# Side-chain changes in a minibinder against an AbrB/MazE/SpoVT family protein

A methionine, its flexible, sulfur-bearing side chain set in a loop between an aspartate and an arginine, marks the site examined here. The target is an AbrB/MazE/SpoVT family DNA-binding domain-containing protein from Methanosarcinales, possibly represented by a single domain, and the binder is a 94-residue helical minibinder. All structures and outcomes come from computational prediction, and real binding may differ.

Target sequence: MVDNEVKDFINREDRDFRVCTSCSGPVLVPLDMARAKPSDIEIKVGDNTLFVSIVMARYTRRIHKSMLDQYMWLLENGQGCELD

Starting binder sequence: SEIRRLLFKLNIIAIMIQEVDPEAQRMFEKALSEAARMYREARSERDRRRVLRLLLRIAREMLRFVRRNRDKEDFSEQERLLREIMERIRRLLS

Computed backbone of the complex, before any changes:
């Protein structure tokens, strides 16, 4: 399911998020920058919704803190992966 | 920093391309990773302008990609963001 730290973050931000795939793996993305799809699985987190693509849902059972960590890394550093 | 925020926004757009064309996503993320490296190593205004010119090129290619693929995915928000990013970069370069 969803790690408590991820739940706490979403509640504090009071925003909807989507789990997307980056070159470094799964990452949380705020919904104002990522449009949800009709096929997405919706997970309620307080008054907000976490969207997960049906493809991603097949490969993960738990929304890990690492996905939040990846978002924070991207926000702070401006890149998602190291390729060299 | 202004360049870091531009890199963040462009990386998010590259992530959204994945569902249409994972190969294109990988190409854009690789190009953005190179731009980020150039930014970290930049020591002069000339270096930073070089990074901005690269980011403008990447943004232009992304806009071309999302326009070509309108029939496969609704990229309206990404198109709007890309146009704003490109205008911002042009102002920084002028």

Each design alters the working design, the best so far, and is compared with it. The starting binder, which first fills that role, has no reliably predicted placement on the target.

## 1. Binder positions 18 and 77

Changing glutamine 18 to serine and glutamate 77 to tyrosine leaves predicted binding about where it was. The binder finds no dependable position before or after, so there are no contacts to interpret. Neither change is kept.

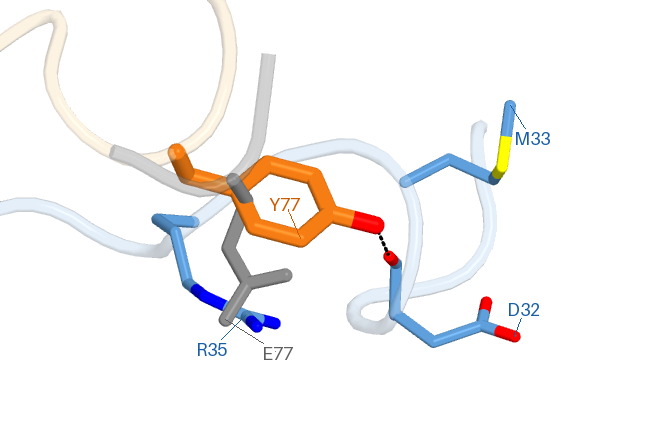
Glutamate 77 to tyrosine near target Asp32, Met33 and Arg35, with the old side chain gray, the new one orange and target residues blue. Throughout, dashed lines are the polar contacts of just the one model drawn; the text follows the consensus of the predictions, so the two can differ.

## 2. Binder positions 8 and 77

Together, phenylalanine 8 to valine and glutamate 77 to glutamine are predicted to favor binding. A defined complex emerges. Val8, in the binder's first helix, rests against the target's helical Leu74 and Leu75. Gln77, in the fourth helix, hydrogen-bonds to the backbone of target Leu31, Asp32 and Arg35 and lies against Met33, Ala34 and Arg35.

An amide can donate hydrogen bonds to backbone carbonyls, which a charged glutamate cannot, so glutamine plausibly suits this loop. This design cannot separate the two contributions, and both changes enter the working design.

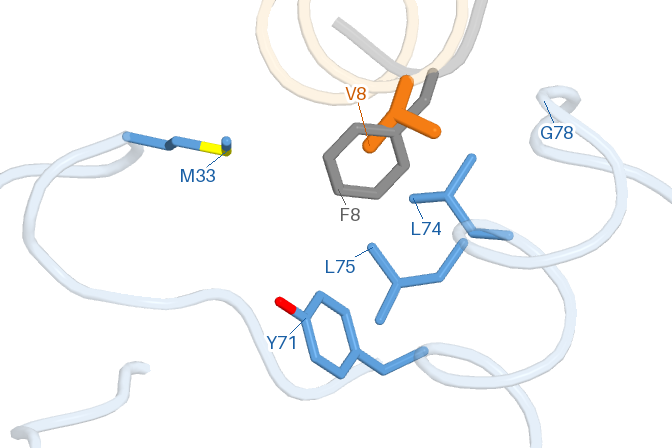
Phenylalanine 8 to valine, with target Met33, Tyr71, Leu74, Leu75 and Gly78.

## 3. Binder position 16

With methionine 16 to valine, predicted affinity rises. Both side chains, in the first helix, touch target Ala34, while binder Glu29 loses its contact with target Cys23. The contacts do not explain the gain, although a compact nonpolar group may settle more easily against the loop. Val16 is carried forward.

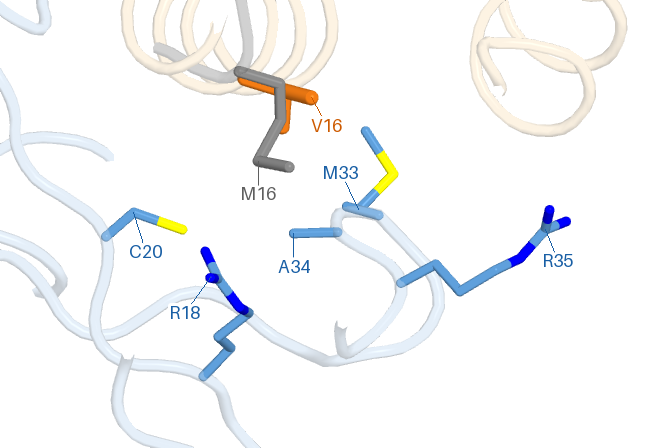
Methionine 16 to valine, with target Arg18, Cys20, Met33, Ala34 and Arg35.

## 4. Binder positions 15 and 77

Placed in the working design, isoleucine 15 to valine and glutamine 77 to glutamate shift predicted binding sharply downward. The binder no longer has a reliable placement. Ile15, in the first helix, had rested on target Ser22 and Val27, and valine offers one carbon less. Glutamate removes the amide that bonded to the loop backbone and brings negative charge near target Asp32. Either could be responsible, and both are discarded.

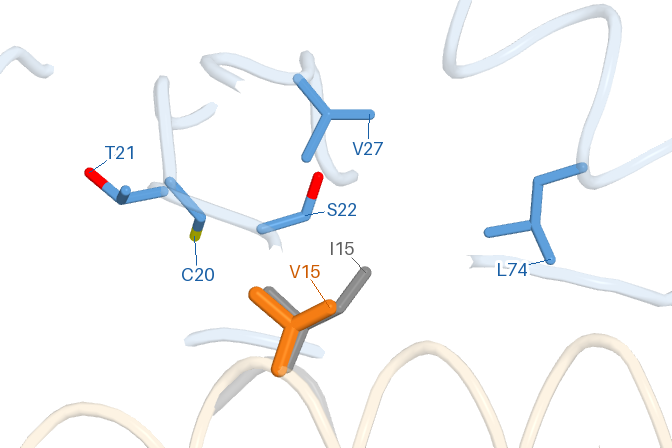
Isoleucine 15 to valine, with the variant overlaid on the earlier pose beside target Cys20, Thr21, Ser22, Val27 and Leu74.

## 5. Binder positions 25 and 29

The model suggests that glutamine 25 to alanine with glutamate 29 to aspartate enhances recognition of the target. Both lie in the second helix. Gln25 only grazed target Cys23, and Ala25 makes no consistent contact. Glu29 lay against target Cys81, whereas Asp29 lightly brushes Cys23, Cys81 and Leu83.

Binder Ile12 also gains contact with target Val29. Shorter side chains may let the binder seat more closely, but neither change can be credited alone. Both are kept.

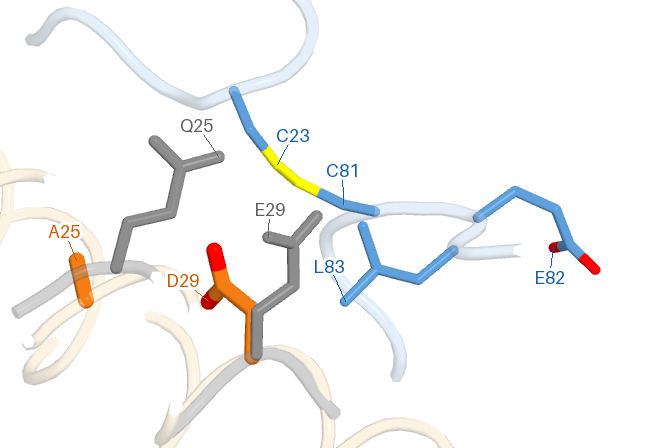
Glutamine 25 to alanine and glutamate 29 to aspartate, with target Cys23, Cys81, Glu82 and Leu83.

## 6. Binder position 16

The binder carrying valine 16 to lysine is predicted to fall far short of the working design. Valine sat against target Ala34; with lysine, no trustworthy complex forms. A long, charged side chain is probably a poor partner for this small nonpolar spot, particularly with target Arg35 next along the chain. Val16 stays.

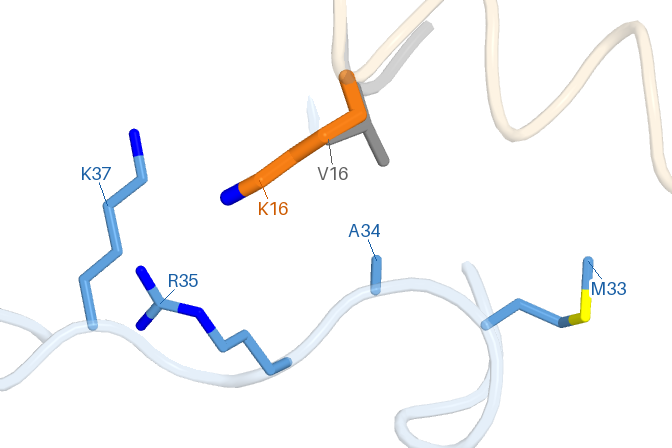
Valine 16 to lysine, with the variant overlaid on the earlier pose beside target Met33, Ala34, Arg35 and Lys37.

## 7. Binder position 8

Valine 8 to isoleucine is a large predicted regression from the working design. Valine touches target Leu74 and Leu75, but isoleucine keeps only Leu75. Binder Gln77 loses contact with target Ala34, while binder Glu19 gains a hydrogen bond to the backbone of target Thr21. The extra carbon may unsettle the helix's fit, though these shifts hardly account for so large a loss. Val8 is retained.

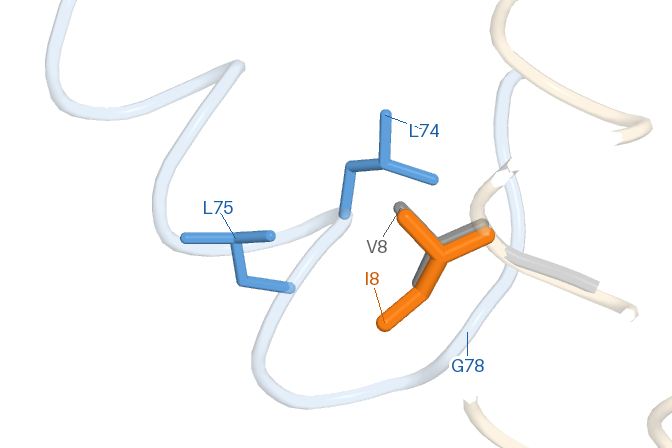
Valine 8 to isoleucine, with target Leu74, Leu75 and Gly78.

## 8. Binder position 78

Glutamine 78 to tryptophan, in the fourth helix, is predicted to disfavor binding strongly. Gln78 hydrogen-bonds to the backbone of target Met33. Trp78 instead lies against target Tyr59, with the binder docked differently. The bulky ring probably cannot take the amide's place beside the loop, and the change is dropped.

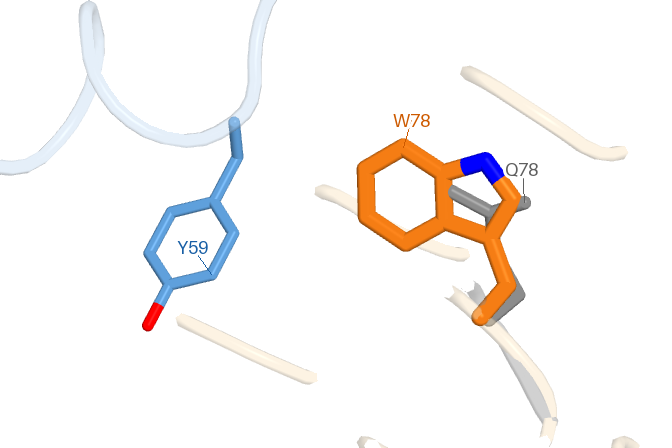
Glutamine 78 to tryptophan, with the old binder overlaid on the new pose beside target Tyr59.

## 9. Binder position 18

For glutamine 18 to arginine, predicted affinity goes up. This first-helix position keeps its contact with target Ser22 but gives up a hydrogen bond to the backbone of Cys23. Binder Asp29 now rests more fully on that cysteine. Arginine's long stem can lie along a surface while its charge stays in water, but the contacts offer no clear cause for the gain. Arg18 joins the working design.

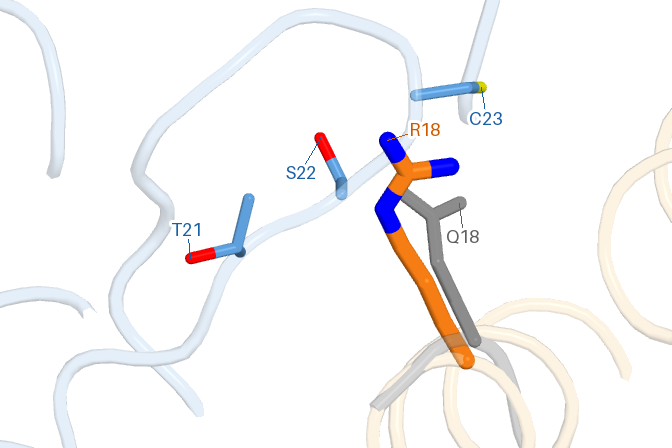
Glutamine 18 to arginine, with target Thr21, Ser22 and Cys23.

## 10. Binder positions 7 and 77

Introducing leucine 7 to alanine and glutamine 77 to phenylalanine shifts predicted binding unfavorably. Ala7, in the first helix, still touches target Gly78. Phe77 lies on target Asp32 and Met33, but its ring cannot make glutamine's hydrogen bonds.

Binder Arg4, Ser76 and Gln78 also lose their hydrogen bonds to target Leu75, Arg35 and Met33, respectively, while binder Ser33 gains one to the backbone of target Cys81. The weakened polar network is a likely cause, though the changes are not separated. Neither is kept.

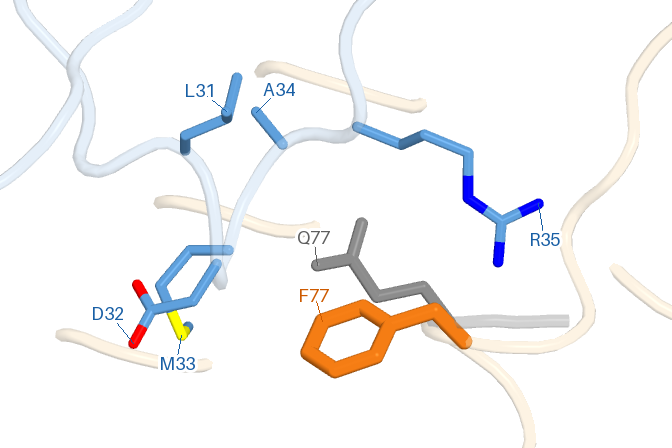
Glutamine 77 to phenylalanine, with the target loop from Leu31 to Arg35.

## 11. Binder positions 18 and 30

According to the model, arginine 18 to histidine with lysine 30 to serine hinders recognition of the target. His18 keeps target Ser22 and adds Cys23, which binder Asp29 loses. In the second helix, Lys30 lay against target Leu83, whereas the short Ser30 only skims Asp84.

Binder Glu19 gains contacts with target Cys20 and Thr21, and binder Arg80 moves away from the like-charged target Arg35. These apparent benefits may not offset the lost packing. The working design stands.

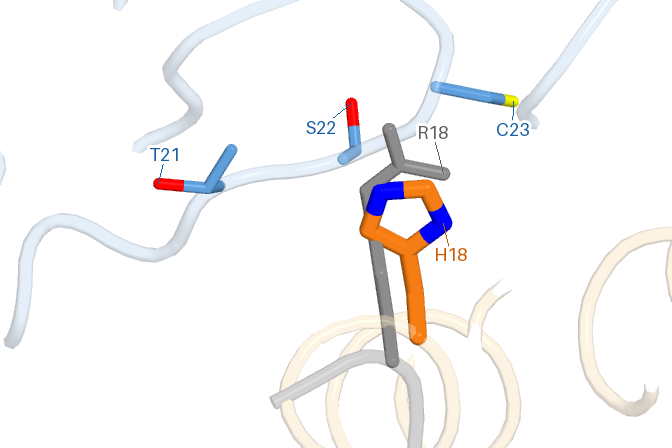
Arginine 18 to histidine, with target Thr21, Ser22 and Cys23.

## 12. Binder positions 8 and 19

A binder with valine 8 to phenylalanine and glutamate 19 to aspartate is expected to bind less well than the working design. Phe8 reaches target Met33 and Tyr71 as well as both leucines. Asp19, in the first helix, preserves the salt bridges to target Arg18 and Lys37.

Binder Arg18 gains target Cys23, but binder Asn11 loses its hydrogen bond to the backbone of target Gly80, and binder Leu81 leaves target Met33. The ring may displace its neighbors, although the shorter acid could also contribute. Both changes are set aside.

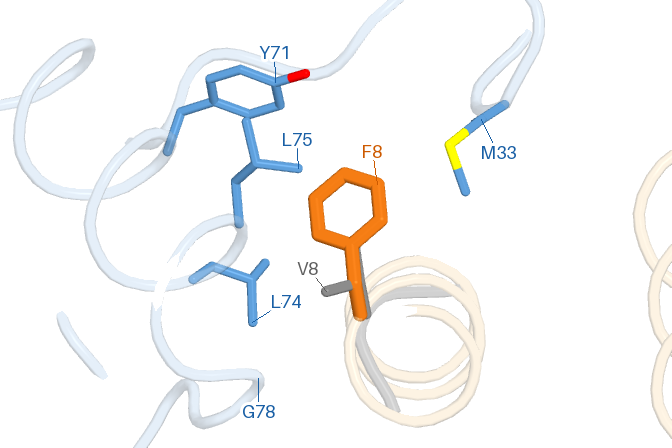
Valine 8 to phenylalanine, with target Met33, Tyr71, Leu74, Leu75 and Gly78.

## 13. Binder positions 18 and 19

Arginine 18 to leucine with glutamate 19 to phenylalanine marks a steep predicted decline. The binder docks differently, with Leu18 on target His64 and Phe19 on target Arg62. The Ser22 contact and the salt bridges to target Arg18 and Lys37 are gone. Replacing two charges with nonpolar groups may remove cues that orient the helix. Neither change is carried forward.

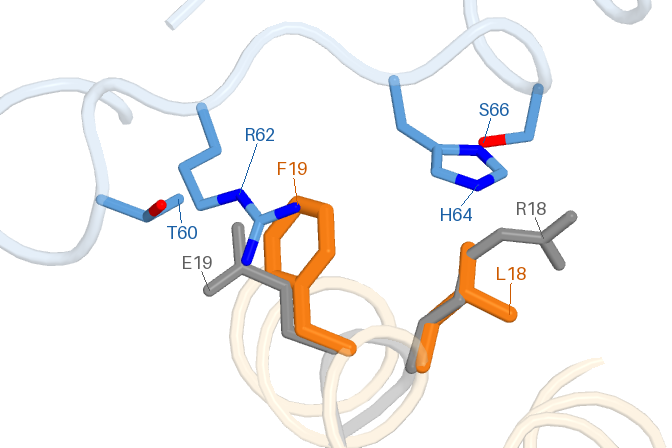
Arginine 18 to leucine and glutamate 19 to phenylalanine, with the old binder overlaid on the new pose beside target Thr60, Arg62, His64 and Ser66.

## 14. Binder position 19

Glutamate 19 to alanine is predicted to work against binding. Alanine makes no lasting target contact, so the salt bridges to target Arg18 and Lys37 disappear, and binder Asp29 also loses target Cys23. As a single change, this supports the inference that an acid facing these two basic residues helps hold the complex. Glu19 remains.

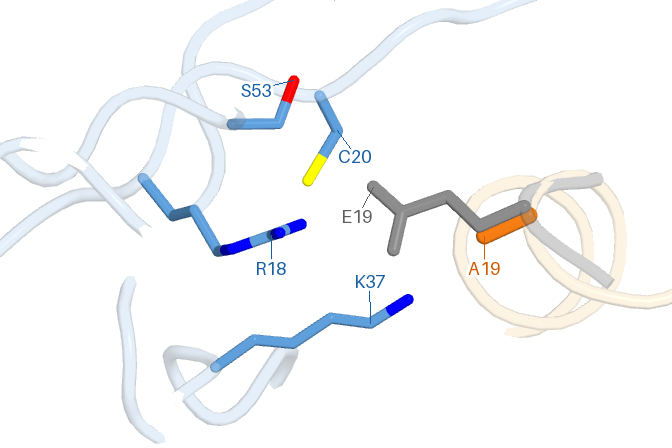
Glutamate 19 to alanine, with target Arg18, Cys20, Lys37 and Ser53.

## 15. Binder positions 12 and 18

With isoleucine 12 to leucine and arginine 18 to leucine, predicted affinity falls. Leu12, in the first helix, keeps target Met33 and Leu74 and adds Val29. Leu18 still touches target Ser22, but binder Asp29 slips off target Cys23. The contacts do little to explain the loss or assign it to either change. Both are left out.

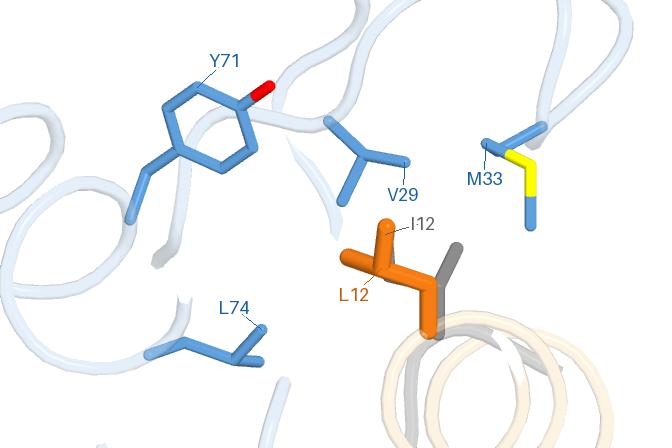
Isoleucine 12 to leucine, with target Val29, Met33, Tyr71 and Leu74.

## 16. Binder position 77

In the working design, glutamine 77 to aspartate moves predicted binding downward. Asp77 touches target Arg35 and forms a salt bridge with it, but forfeits the backbone hydrogen bonds and the contacts with Met33 and Ala34. Binder Leu81 also leaves target Met33, and binder Arg80 no longer sits near Arg35. A favorable charge pair appears to be worth less here than an amide fitted to the backbone. Gln77 is kept.

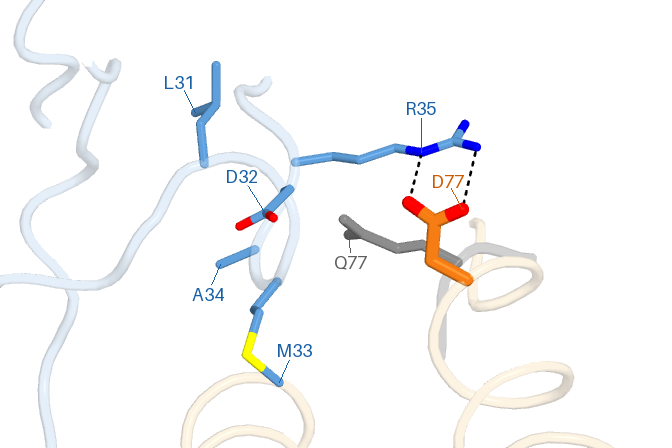
Glutamine 77 to aspartate, with the target loop from Leu31 to Arg35.

## 17. Binder position 15

The model indicates that isoleucine 15 to threonine impairs recognition of the target. Ile15 rests on target Cys20 and Ser22, whereas Thr15 touches Cys20 and Thr21. Binder Arg18 gains target Cys23, and binder Leu81 loses target Met33. The smaller, more polar side chain probably covers this patch less well, and the change is not adopted.

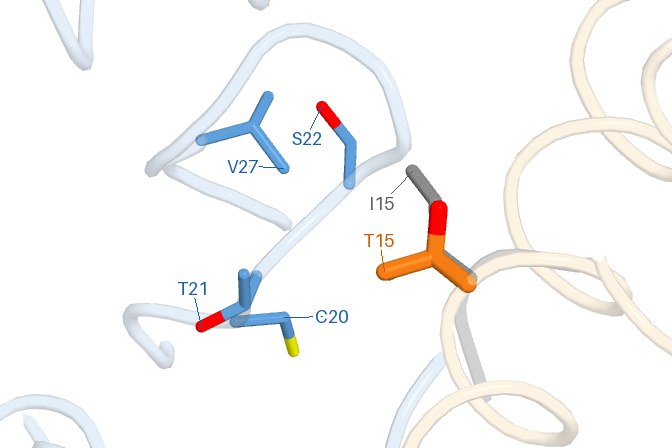
Isoleucine 15 to threonine, with target Cys20, Thr21, Ser22 and Val27.

## The resulting binder

Design 9 is the best overall, with a confidently modeled interface and far better predicted binding than the start. It combines phenylalanine 8 to valine, methionine 16 to valine, glutamine 18 to arginine, glutamine 25 to alanine, glutamate 29 to aspartate and glutamate 77 to glutamine.

Final binder sequence: SEIRRLLVKLNIIAIVIREVDPEAARMFDKALSEAARMYREARSERDRRRVLRLLLRIAREMLRFVRRNRDKEDFSQQERLLREIMERIRRLLS

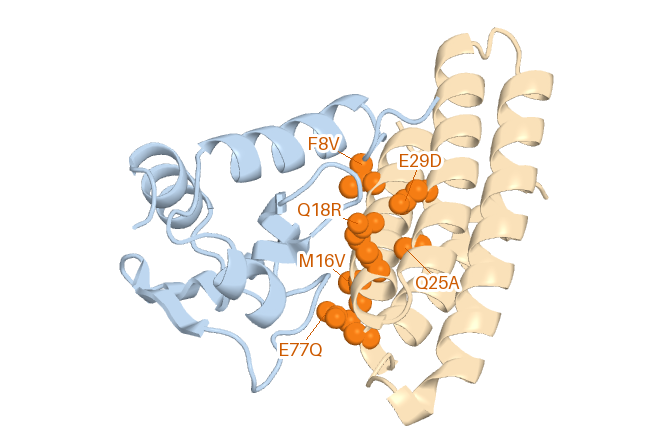
The final complex, with the target pale blue, the binder pale orange and side chains that differ from the start as orange spheres.

## What the predictions favor against this target

Along the binder's first helix, the predictions favor closely fitted nonpolar side chains: Val8 on target Leu74 and Leu75, Ile12 on Met33 and Leu74, Ile15 on Cys20 and Ser22, and Val16 on Ala34. They also favor arginine at binder position 18, beside target Ser22, and an acid at 19, facing target Arg18 and Lys37.

At the target loop from Leu31 to Arg35, they favor the amides of binder Gln77 and Gln78, which hydrogen-bond to its backbone. In the second helix, the shorter Ala25 and Asp29 are favored as a pair near the target's cysteines. Binder Arg4 and Asn11 add backbone hydrogen bonds, and Glu73 and Asp74 pair with target Lys37 and Arg35, though these positions are not varied.

The predictions argue against larger side chains at binder position 8, a polar replacement at 15, lysine at 16, loss of the acid at 19, acids or rings at 77, and tryptophan at 78. An added contact or salt bridge is no assurance of better predicted binding when it costs the fit of neighboring residues.